# Editing a nanobody against a DUF4440 protein

The starting design is a nanobody that lies across the N-terminal helix of its target, a DUF4440 domain-containing protein from Micrococcales. All structures and binding effects here come from computation, and none is an experimental finding.

Target sequence: MTDATAAAIAGELALLDPALRADRDTASRLIDPEFVEVGQGGRLWDHAAILHEFGSASSMPHVMVSEMDARRLADHLVLVTYVSTIENRSVRRSSIWRDSDVGWRVMFHQGTRID

Starting nanobody: DVQLVESGGGLVQAGGSLRLSCAASGFTSSIIARYWGRQAPGKGREWVSGIIANGAFKAYASSVKGRFTISRDNAKNTLYLQMNNLKPEDTALYYCVKVTLRLGASSGSASFDYYWGQGTQVTVSS

Predicted structure:
């Protein structure tokens, strides 16, 4: 049996990979149909909008991840938290991953800029 | 057939350093991540550090921030963990993992498959 926290971390890291993001079919299988993201500027993104953004990006900046942690909130829910850094700009991030009959999917993401 | 063999563990005093190695063999076509985990006596598994995107991105758990460095040697298919300033709390069986993503033929499903080794023991004395 796969550990729920391991599955959520694997999924979060997979969605950071530019090659996976560019693969619409694969990326869509890791993103819950009810997905919502609150961007670091306050914009709301849904499933379709985030997949379009992944597919339309012309370049993918290098991302450094630190302070990665995951904890189980319930049998089918994991909270993942970390800090991402791109070109000296850091964002504190949280994601909620949900297990279902089709696998683990991210259902919520929020970033908060660290100045 | 995927095989992972860890090495480099041992007994070390607090403040010391160790370098762990994970040699991999066999072929997989869908590796999405390679990482180190650890399990202390009587505790659950803890994710420690990972590397993705063929080495471009490195990630660390908060518990090892600034003390551990993950790296890889692509030519030798080997993953490393440099552990500095070791603490008694770092005592654990350390194991490496390859993670692959398997897509279902229909319904849009995706699953993670894990390949792990037997681990190498790290014991940090006070």
């Amino acid at each position: 049996m796969t550990d729920a926290t391991a599955a959520a971390i694997a999924g979060e890291l997979a969605l950071l990979d530019p090659a996976l993001r560019a693969d619409r079919d694969t990326a869509s299988r890791l993103i819950d149909p009810e997905f919502v993201e609150v961007g670091q500027g306050g914009r709301l993104w849904d499933h379709a909008a985030i997949l379009h953004e992944f597919g339309s990006a012309s370049s993918m900046p290098h991302v450094m991840v630190s302070e990665m942690d995951a904890r189980r909130l319930a049998d089918h829910l994991v909270l993942v938290t970390y800090v991402s850094t791109i070109e000296n700009r850091s964002v504190r991030r949280s994601s909620i991953w949900r297990d279902s009959d089709v696998g683990w999917r991210v259902m919520f993401h929020q970033g908060t800029r660290i100045d | 057939d995927v095989q992972l063999v860890e090495s480099g563990g041992g007994l070390v005093q607090a403040g010391g350093s160790l370098r762990l190695s994970c040699a991999a063999s066999g072929f997989t076509s869908s590796i999405i991540a390679r990482y180190w985990g650890r399990q202390a006596p009587g505790k659950g598994r803890e994710w420690v550090s990972g590397i993705i995107a063929n080495g471009a991105f490195k990630a660390y758990a908060s518990s090892v921030k600034g003390r551990f460095t993950i790296s890889r040697d692509n030519a030798k298919n080997t993953l490393y963990l440099q552990m500095n300033n070791l603490k008694p709390e770092d005592t654990a069986l350390y194991y490496c993992v390859k993670v692959t993503l398997r897509l279902g033929a229909s319904s849009g499903s995706a699953s993670f498959d894990y390949y792990w080794g037997q681990g190498t023991q790290v014991t940090v004395s006070s």

Residues are numbered sequentially along each chain, without an antibody numbering scheme. The binder's CDR2 and nearby framework cover target L13 and L16 and form backbone hydrogen bonds with target V65, E67 and M68. CDR3 rests on target A6, A7, A10 and G11 and reaches across to target R29, L30, V102 and R105. Each design is compared with its parent, the best design up to that point.

## Design 1

Q: Does G55->R raise predicted binding?

A: It does, and this design becomes the parent. Neither glycine nor arginine at this CDR2 position keeps a lasting hold on the target. Binder I32 gains contact with target A14, but the contacts do not clearly explain the improvement.

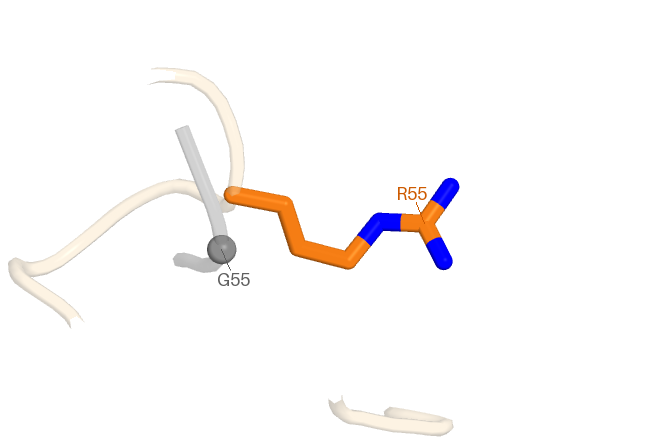
G55->R is shown with the old residue in gray and the new in orange; target residues, blue in these close-ups, are too distant to appear here. Here and below, any dashes link polar atoms that lie close in one sampled model; some don't hold up in repeat predictions, and the text doesn't count them.

## Design 2

Q: True or false: A59->W + Y114->M is predicted to outperform the parent.

A: False, it would fall far short. In CDR2, W59 keeps alanine's contacts with target L13 and V65 and adds M68, while binder W47 loses M68. In CDR3, M114 touches target A6 and A7 but lacks tyrosine's hydrogen bond to the A7 backbone. Tryptophan may crowd its neighbors, though either edit could be responsible.

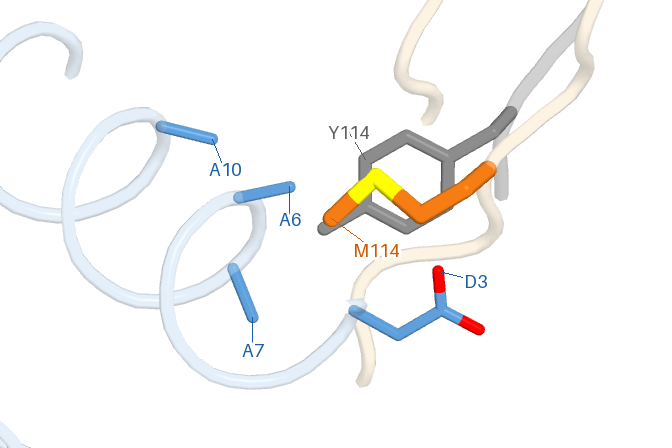
Y114->M is shown with target D3, A6, A7 and A10.

## Design 3

Q: Is it true that I32->L + S109->R would leave predicted binding unaffected?

A: No, it would drop. In CDR1, isoleucine touches target A10 and A14, whereas leucine reaches only A14. In CDR3, R109 keeps serine's contacts with target R29 and V102 and adds a hydrogen bond to the target's D101 backbone. Binder R45 and W47 also lose target M1.

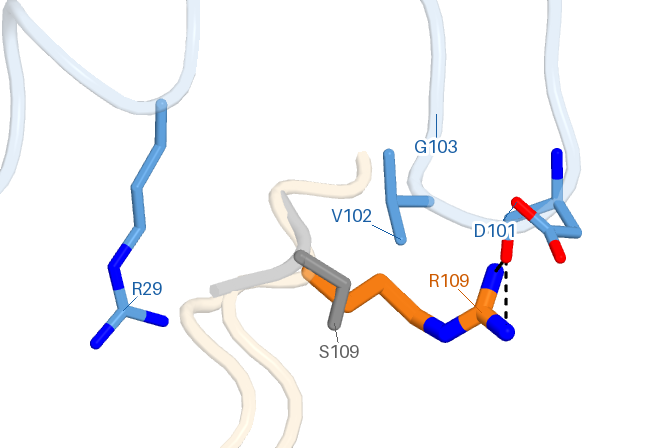
S109->R is shown with target R29, D101, V102 and G103.

## Design 4

Q: Does A59->G + S109->F raise predicted binding?

A: It doesn't; it lowers it sharply. The binder can no longer be placed reliably, so its new contacts are unknown. Glycine removes the methyl group that meets target L13 and V65, and phenylalanine puts a bulky ring where serine sits beside target R29 and V102. Either change might unsettle the complex.

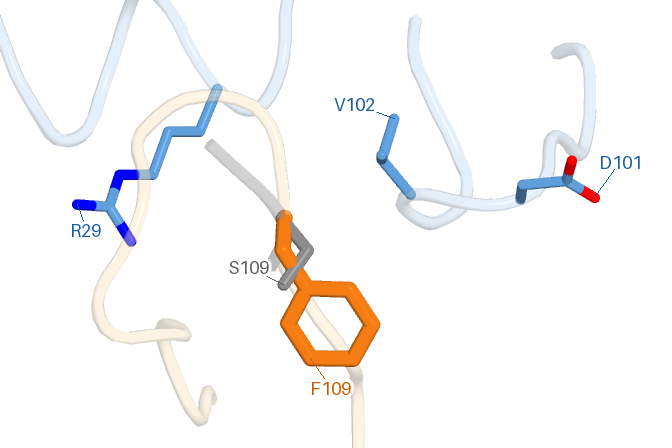
S109->F is shown with target R29, D101 and V102.

## Design 5

Q: True or false: S107->N + Y114->T is predicted to outperform the parent.

A: True, and both CDR3 edits join G55->R in the new parent. N107 grazes target V102, where serine has no lasting contact. T114 gives up tyrosine's hydrogen bond to target A7 and only brushes D3 and A6. Meanwhile, binder A33 gains target A10, and binder Y35 gains packing and a hydrogen bond at target A6, though some CDR2 contacts fade. Removing the large ring may let CDR1 settle against the helix, but neither edit is tested alone.

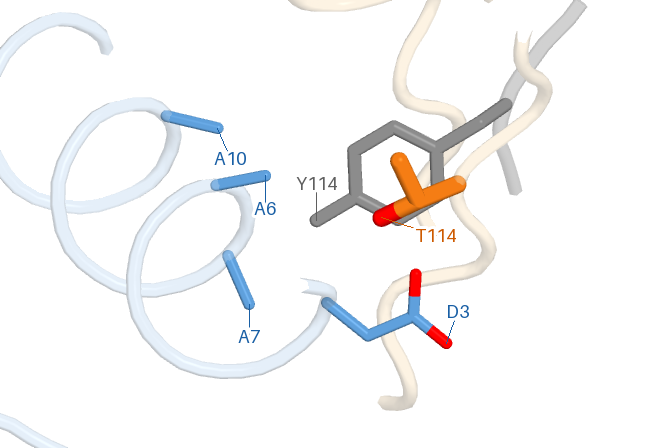
Y114->T is shown with target D3, A6, A7 and A10.

## Design 6

Q: Is it true that V99->Y would leave predicted binding unaffected?

A: No, it would drop steeply. Valine at this CDR3 position rests against target A10. Tyrosine keeps that contact, reaches target A6 and hydrogen bonds to its backbone. However, binder Y35 loses its own bond to A6, and binder A33 loses A10. The ring probably displaces neighbors that already fit the helix.

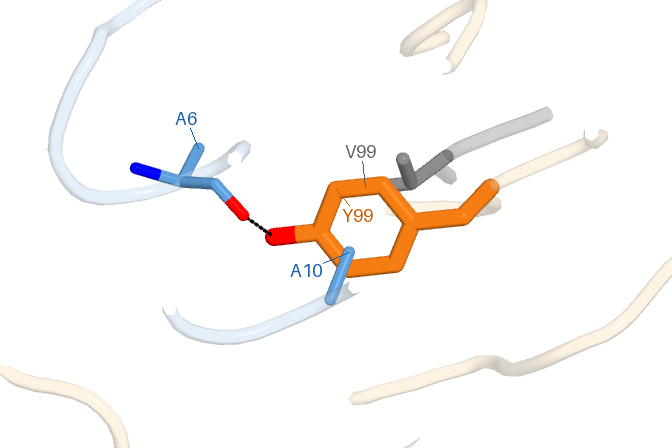
V99->Y is shown with target A6 and A10.

## Design 7

Q: Does A33->Y + S109->G raise predicted binding?

A: It doesn't; it lowers it greatly. In CDR1, Y33 extends alanine's contact with target A10 to L13, but binder Y35 loses its hydrogen bonds to the helix. G109 only skims target R29, V102 and R105, and the backbone bond to R29 disappears. Crowding at the helix and a more flexible CDR3 are both plausible causes.

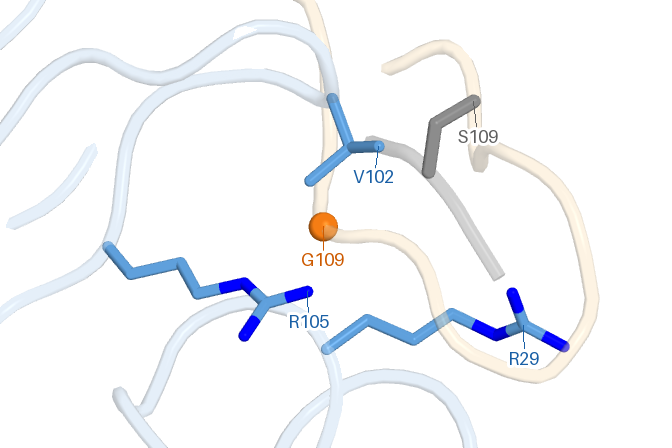
S109->G is shown with target R29, V102 and R105.

## Design 8

Q: True or false: S109->R alone is predicted to outperform the parent.

A: False, the two would roughly tie, so the parent stays. Arginine again preserves the contacts with target R29 and V102 and adds a bond to the target's D101 backbone, without evident benefit. This points to I32->L as the liability in design 3, although the parent differs.

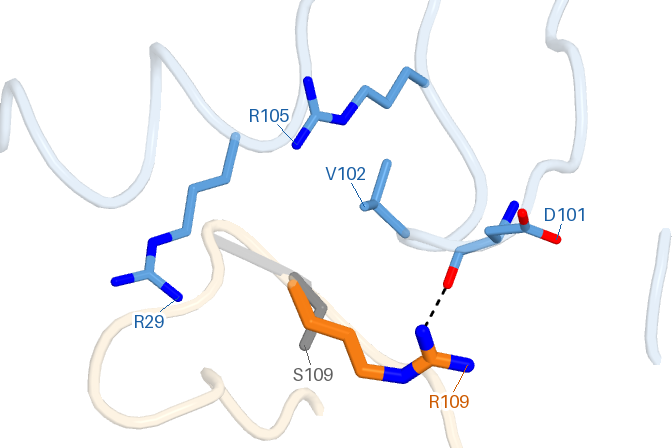
S109->R is shown with target R29, D101, V102 and R105.

## Design 9

Q: Is it true that F112->V would leave predicted binding unaffected?

A: No, it would fall a long way. In CDR3, F112 lies against target A7, A10, G11, L30 and W104. With valine, the binder adopts a different pose, and the residue merely grazes target I9, L13 and M68. The ring appears to anchor the binder by filling a hollow left by the small helix residues, which valine is too short to do.

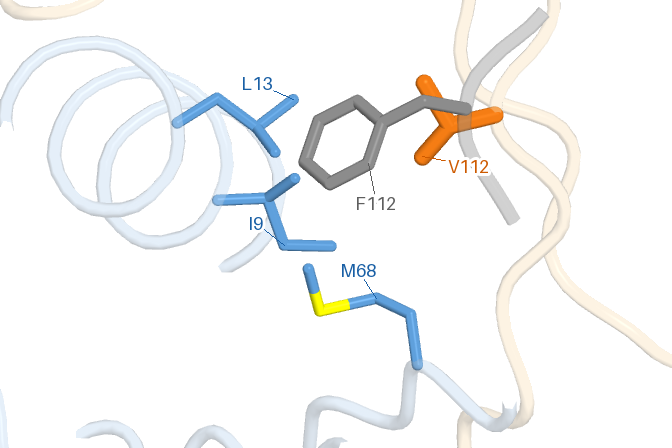
F112->V is shown with target I9, L13 and M68, with the old binder overlaid on the new pose.

## Design 10

Q: Does N54->E + T114->A raise predicted binding?

A: It doesn't; it lowers it. Neither residue at CDR2 position 54 holds the target consistently. A114 sits against target D3, whereas threonine brushes D3 and A6, and binder Y35 loses its hydrogen bonds to the helix. The contacts leave it unclear which edit costs more.

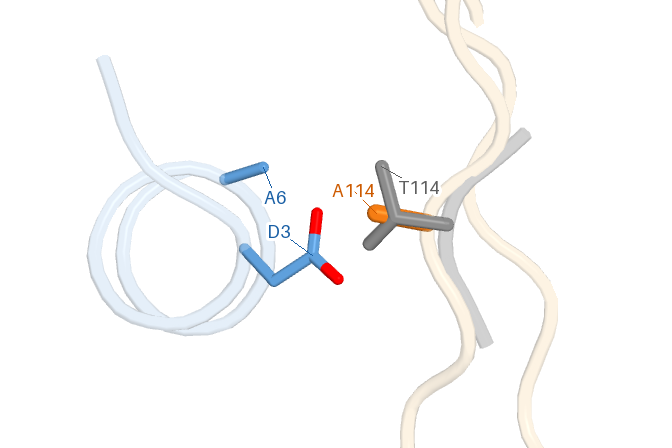
T114->A is shown with target D3 and A6.

## Design 11

Q: True or false: R55->S + L101->Y is predicted to outperform the parent.

A: False, it would do much worse. In this parent, R55 touches target D17, a suitable acidic neighbor, and serine loses that contact. In CDR3, Y101 keeps leucine's contact with target L30 and adds T26, but binder Y35 loses its bonds to the helix. Removing the arginine that helps in design 1 may contribute, as may the larger ring.

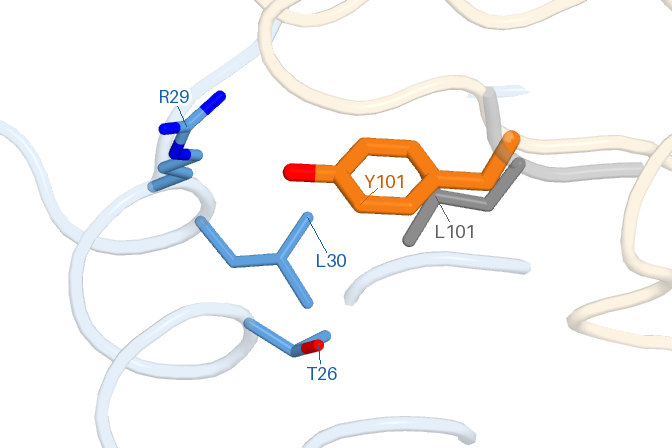
L101->Y is shown with target T26, R29 and L30.

## Design 12

Q: Is it true that I52->L + L101->F would leave predicted binding unaffected?

A: No, it would drop. In CDR2, L52 extends isoleucine's contact with target L13 to A14 and D17. F101, like tyrosine before it, touches target T26 as well as L30. Binder F57 loses target V63. Broader contact brings no gain, perhaps because a ring fits position 101 less well than leucine.

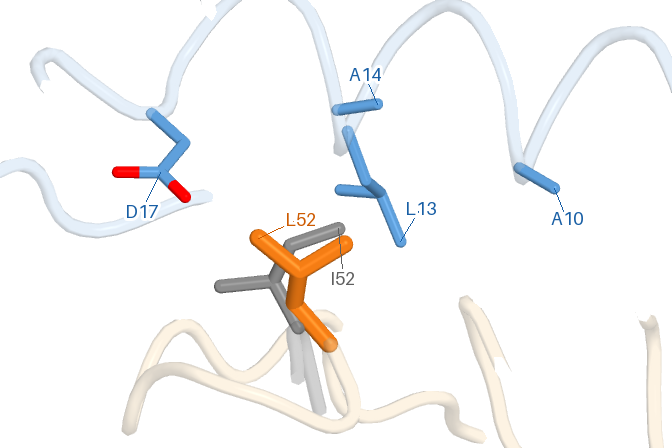
I52->L is shown with target A10, L13, A14 and D17.

## Design 13

Q: Does Y35->F + F57->I raise predicted binding?

A: It does, and both edits enter the new parent. In CDR1, F35 stays against target A6, I9 and A10 but gives up target M1 and tyrosine's hydrogen bonds. In CDR2, I57 keeps target L16 and loses V63, while binder N54 gains a hydrogen bond to target D17. A plain ring may suit this nonpolar face, where helix backbone groups already bond to each other, but the credit belongs to the pair.

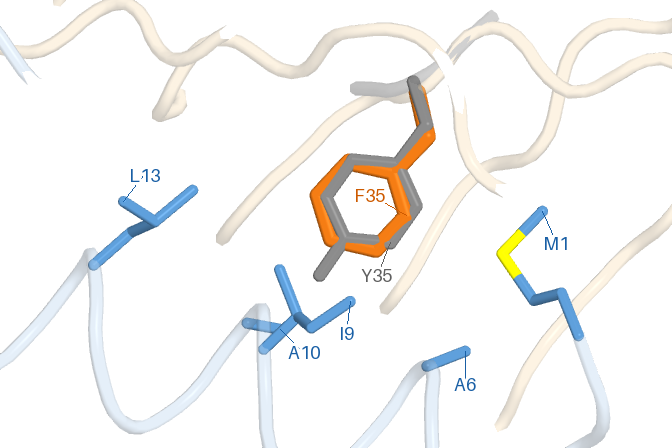
Y35->F is shown with target M1, A6, I9, A10 and L13.

## Design 14

Q: True or false: K58->R + G108->R is predicted to outperform the parent.

A: False, they would be about level, and the parent stays. In CDR2, R58 forms a backbone hydrogen bond with target V65, which lysine only skims. In CDR3, R108 keeps glycine's backbone bond to target R105. Neither bond uses the new side chain, which may explain the tie.

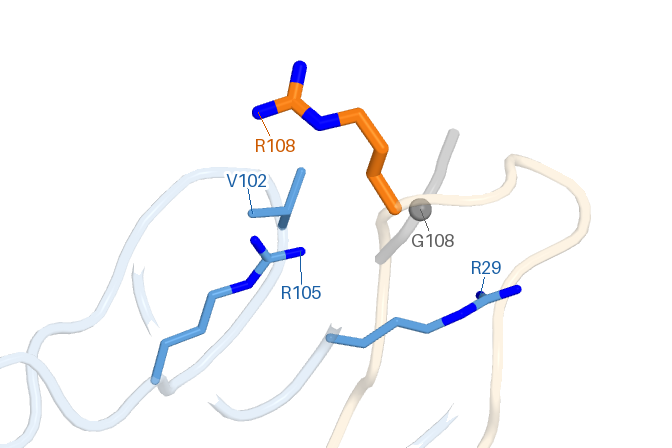
G108->R is shown with target R29, V102 and R105.

## Design 15

Q: Is it true that I52->L + S109->V would leave predicted binding unaffected?

A: Yes, essentially unaffected, so neither edit is kept. L52 adds target A14 to isoleucine's contacts with L13 and D17. V109 retains serine's backbone bond to target R29 and its contact with V102, suggesting that the hydroxyl is dispensable.

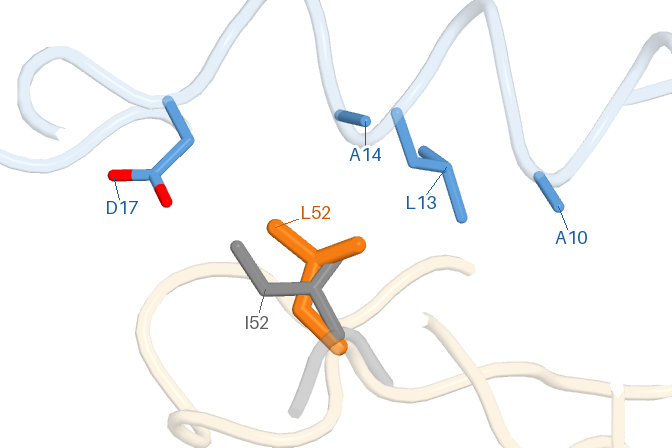
I52->L is shown with target A10, L13, A14 and D17.

## Design 16

Q: Does I52->L + G108->D raise predicted binding?

A: It doesn't; it stays about flat, and the parent stands. L52 again adds target A14. D108 keeps the backbone bond to target R105 and adds a salt bridge to it, perhaps offset by the cost of shedding water. The ties involving I52->L suggest that L101->F is the liability in design 12, albeit on another parent.

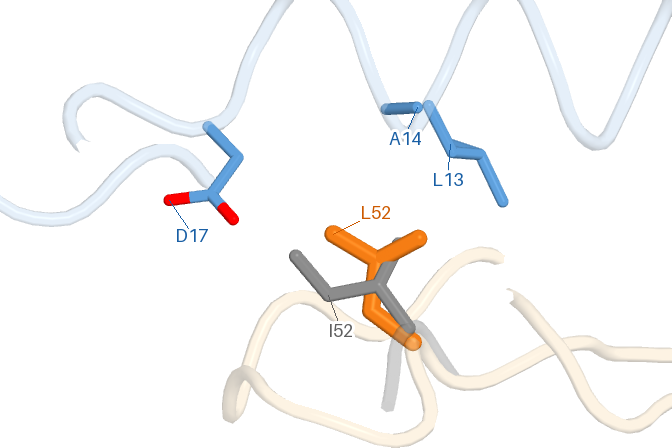
I52->L is shown with target L13, A14 and D17.

## What the target wants

Design 13 is the best overall and is predicted to bind far better than the start, with a confidently modelled interface. It carries Y35->F + F57->I together with G55->R, S107->N and Y114->T.

Final nanobody: DVQLVESGGGLVQAGGSLRLSCAASGFTSSIIARFWGRQAPGKGREWVSGIIANRAIKAYASSVKGRFTISRDNAKNTLYLQMNNLKPEDTALYYCVKVTLRLGASNGSASFDTYWGQGTQVTVSS

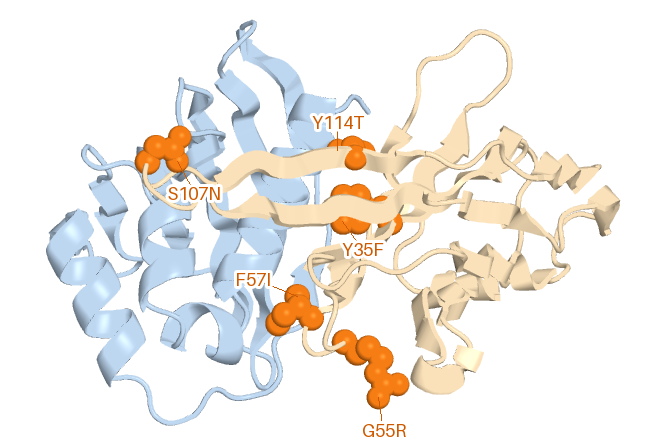
The final complex shows the target in pale blue, the binder in pale orange and the changed side chains as orange spheres.

The predictions favor a close, nonpolar fit along the target's N-terminal helix. Binder F112 supplies a large ring between that helix and target L30 and W104, and F35 covers target A6, I9 and A10. Compact A33 and V99 suit target A10. Aliphatic residues at binder positions 52, 57, 59 and 101 meet target L13, L16, V65 and L30.

Around this core, the favored design has R55 and N54 near target D17 and a modest threonine at position 114. Backbone bonds tie binder Y60 to target V65, E67 and M68, and CDR3 to target R29, V102 and R105. Binder position 108 appears to accept either charge, and position 109 tolerates serine, arginine or valine.

The predictions argue most directly against shrinking binder F112 to valine or enlarging V99 to tyrosine. Paired edits also caution against rings at binder positions 33, 59 and 101, leucine at 32, and glycine at 59 or 109. An extra hydrogen bond or salt bridge does not by itself promise better predicted binding, particularly if it disturbs the fit along the helix.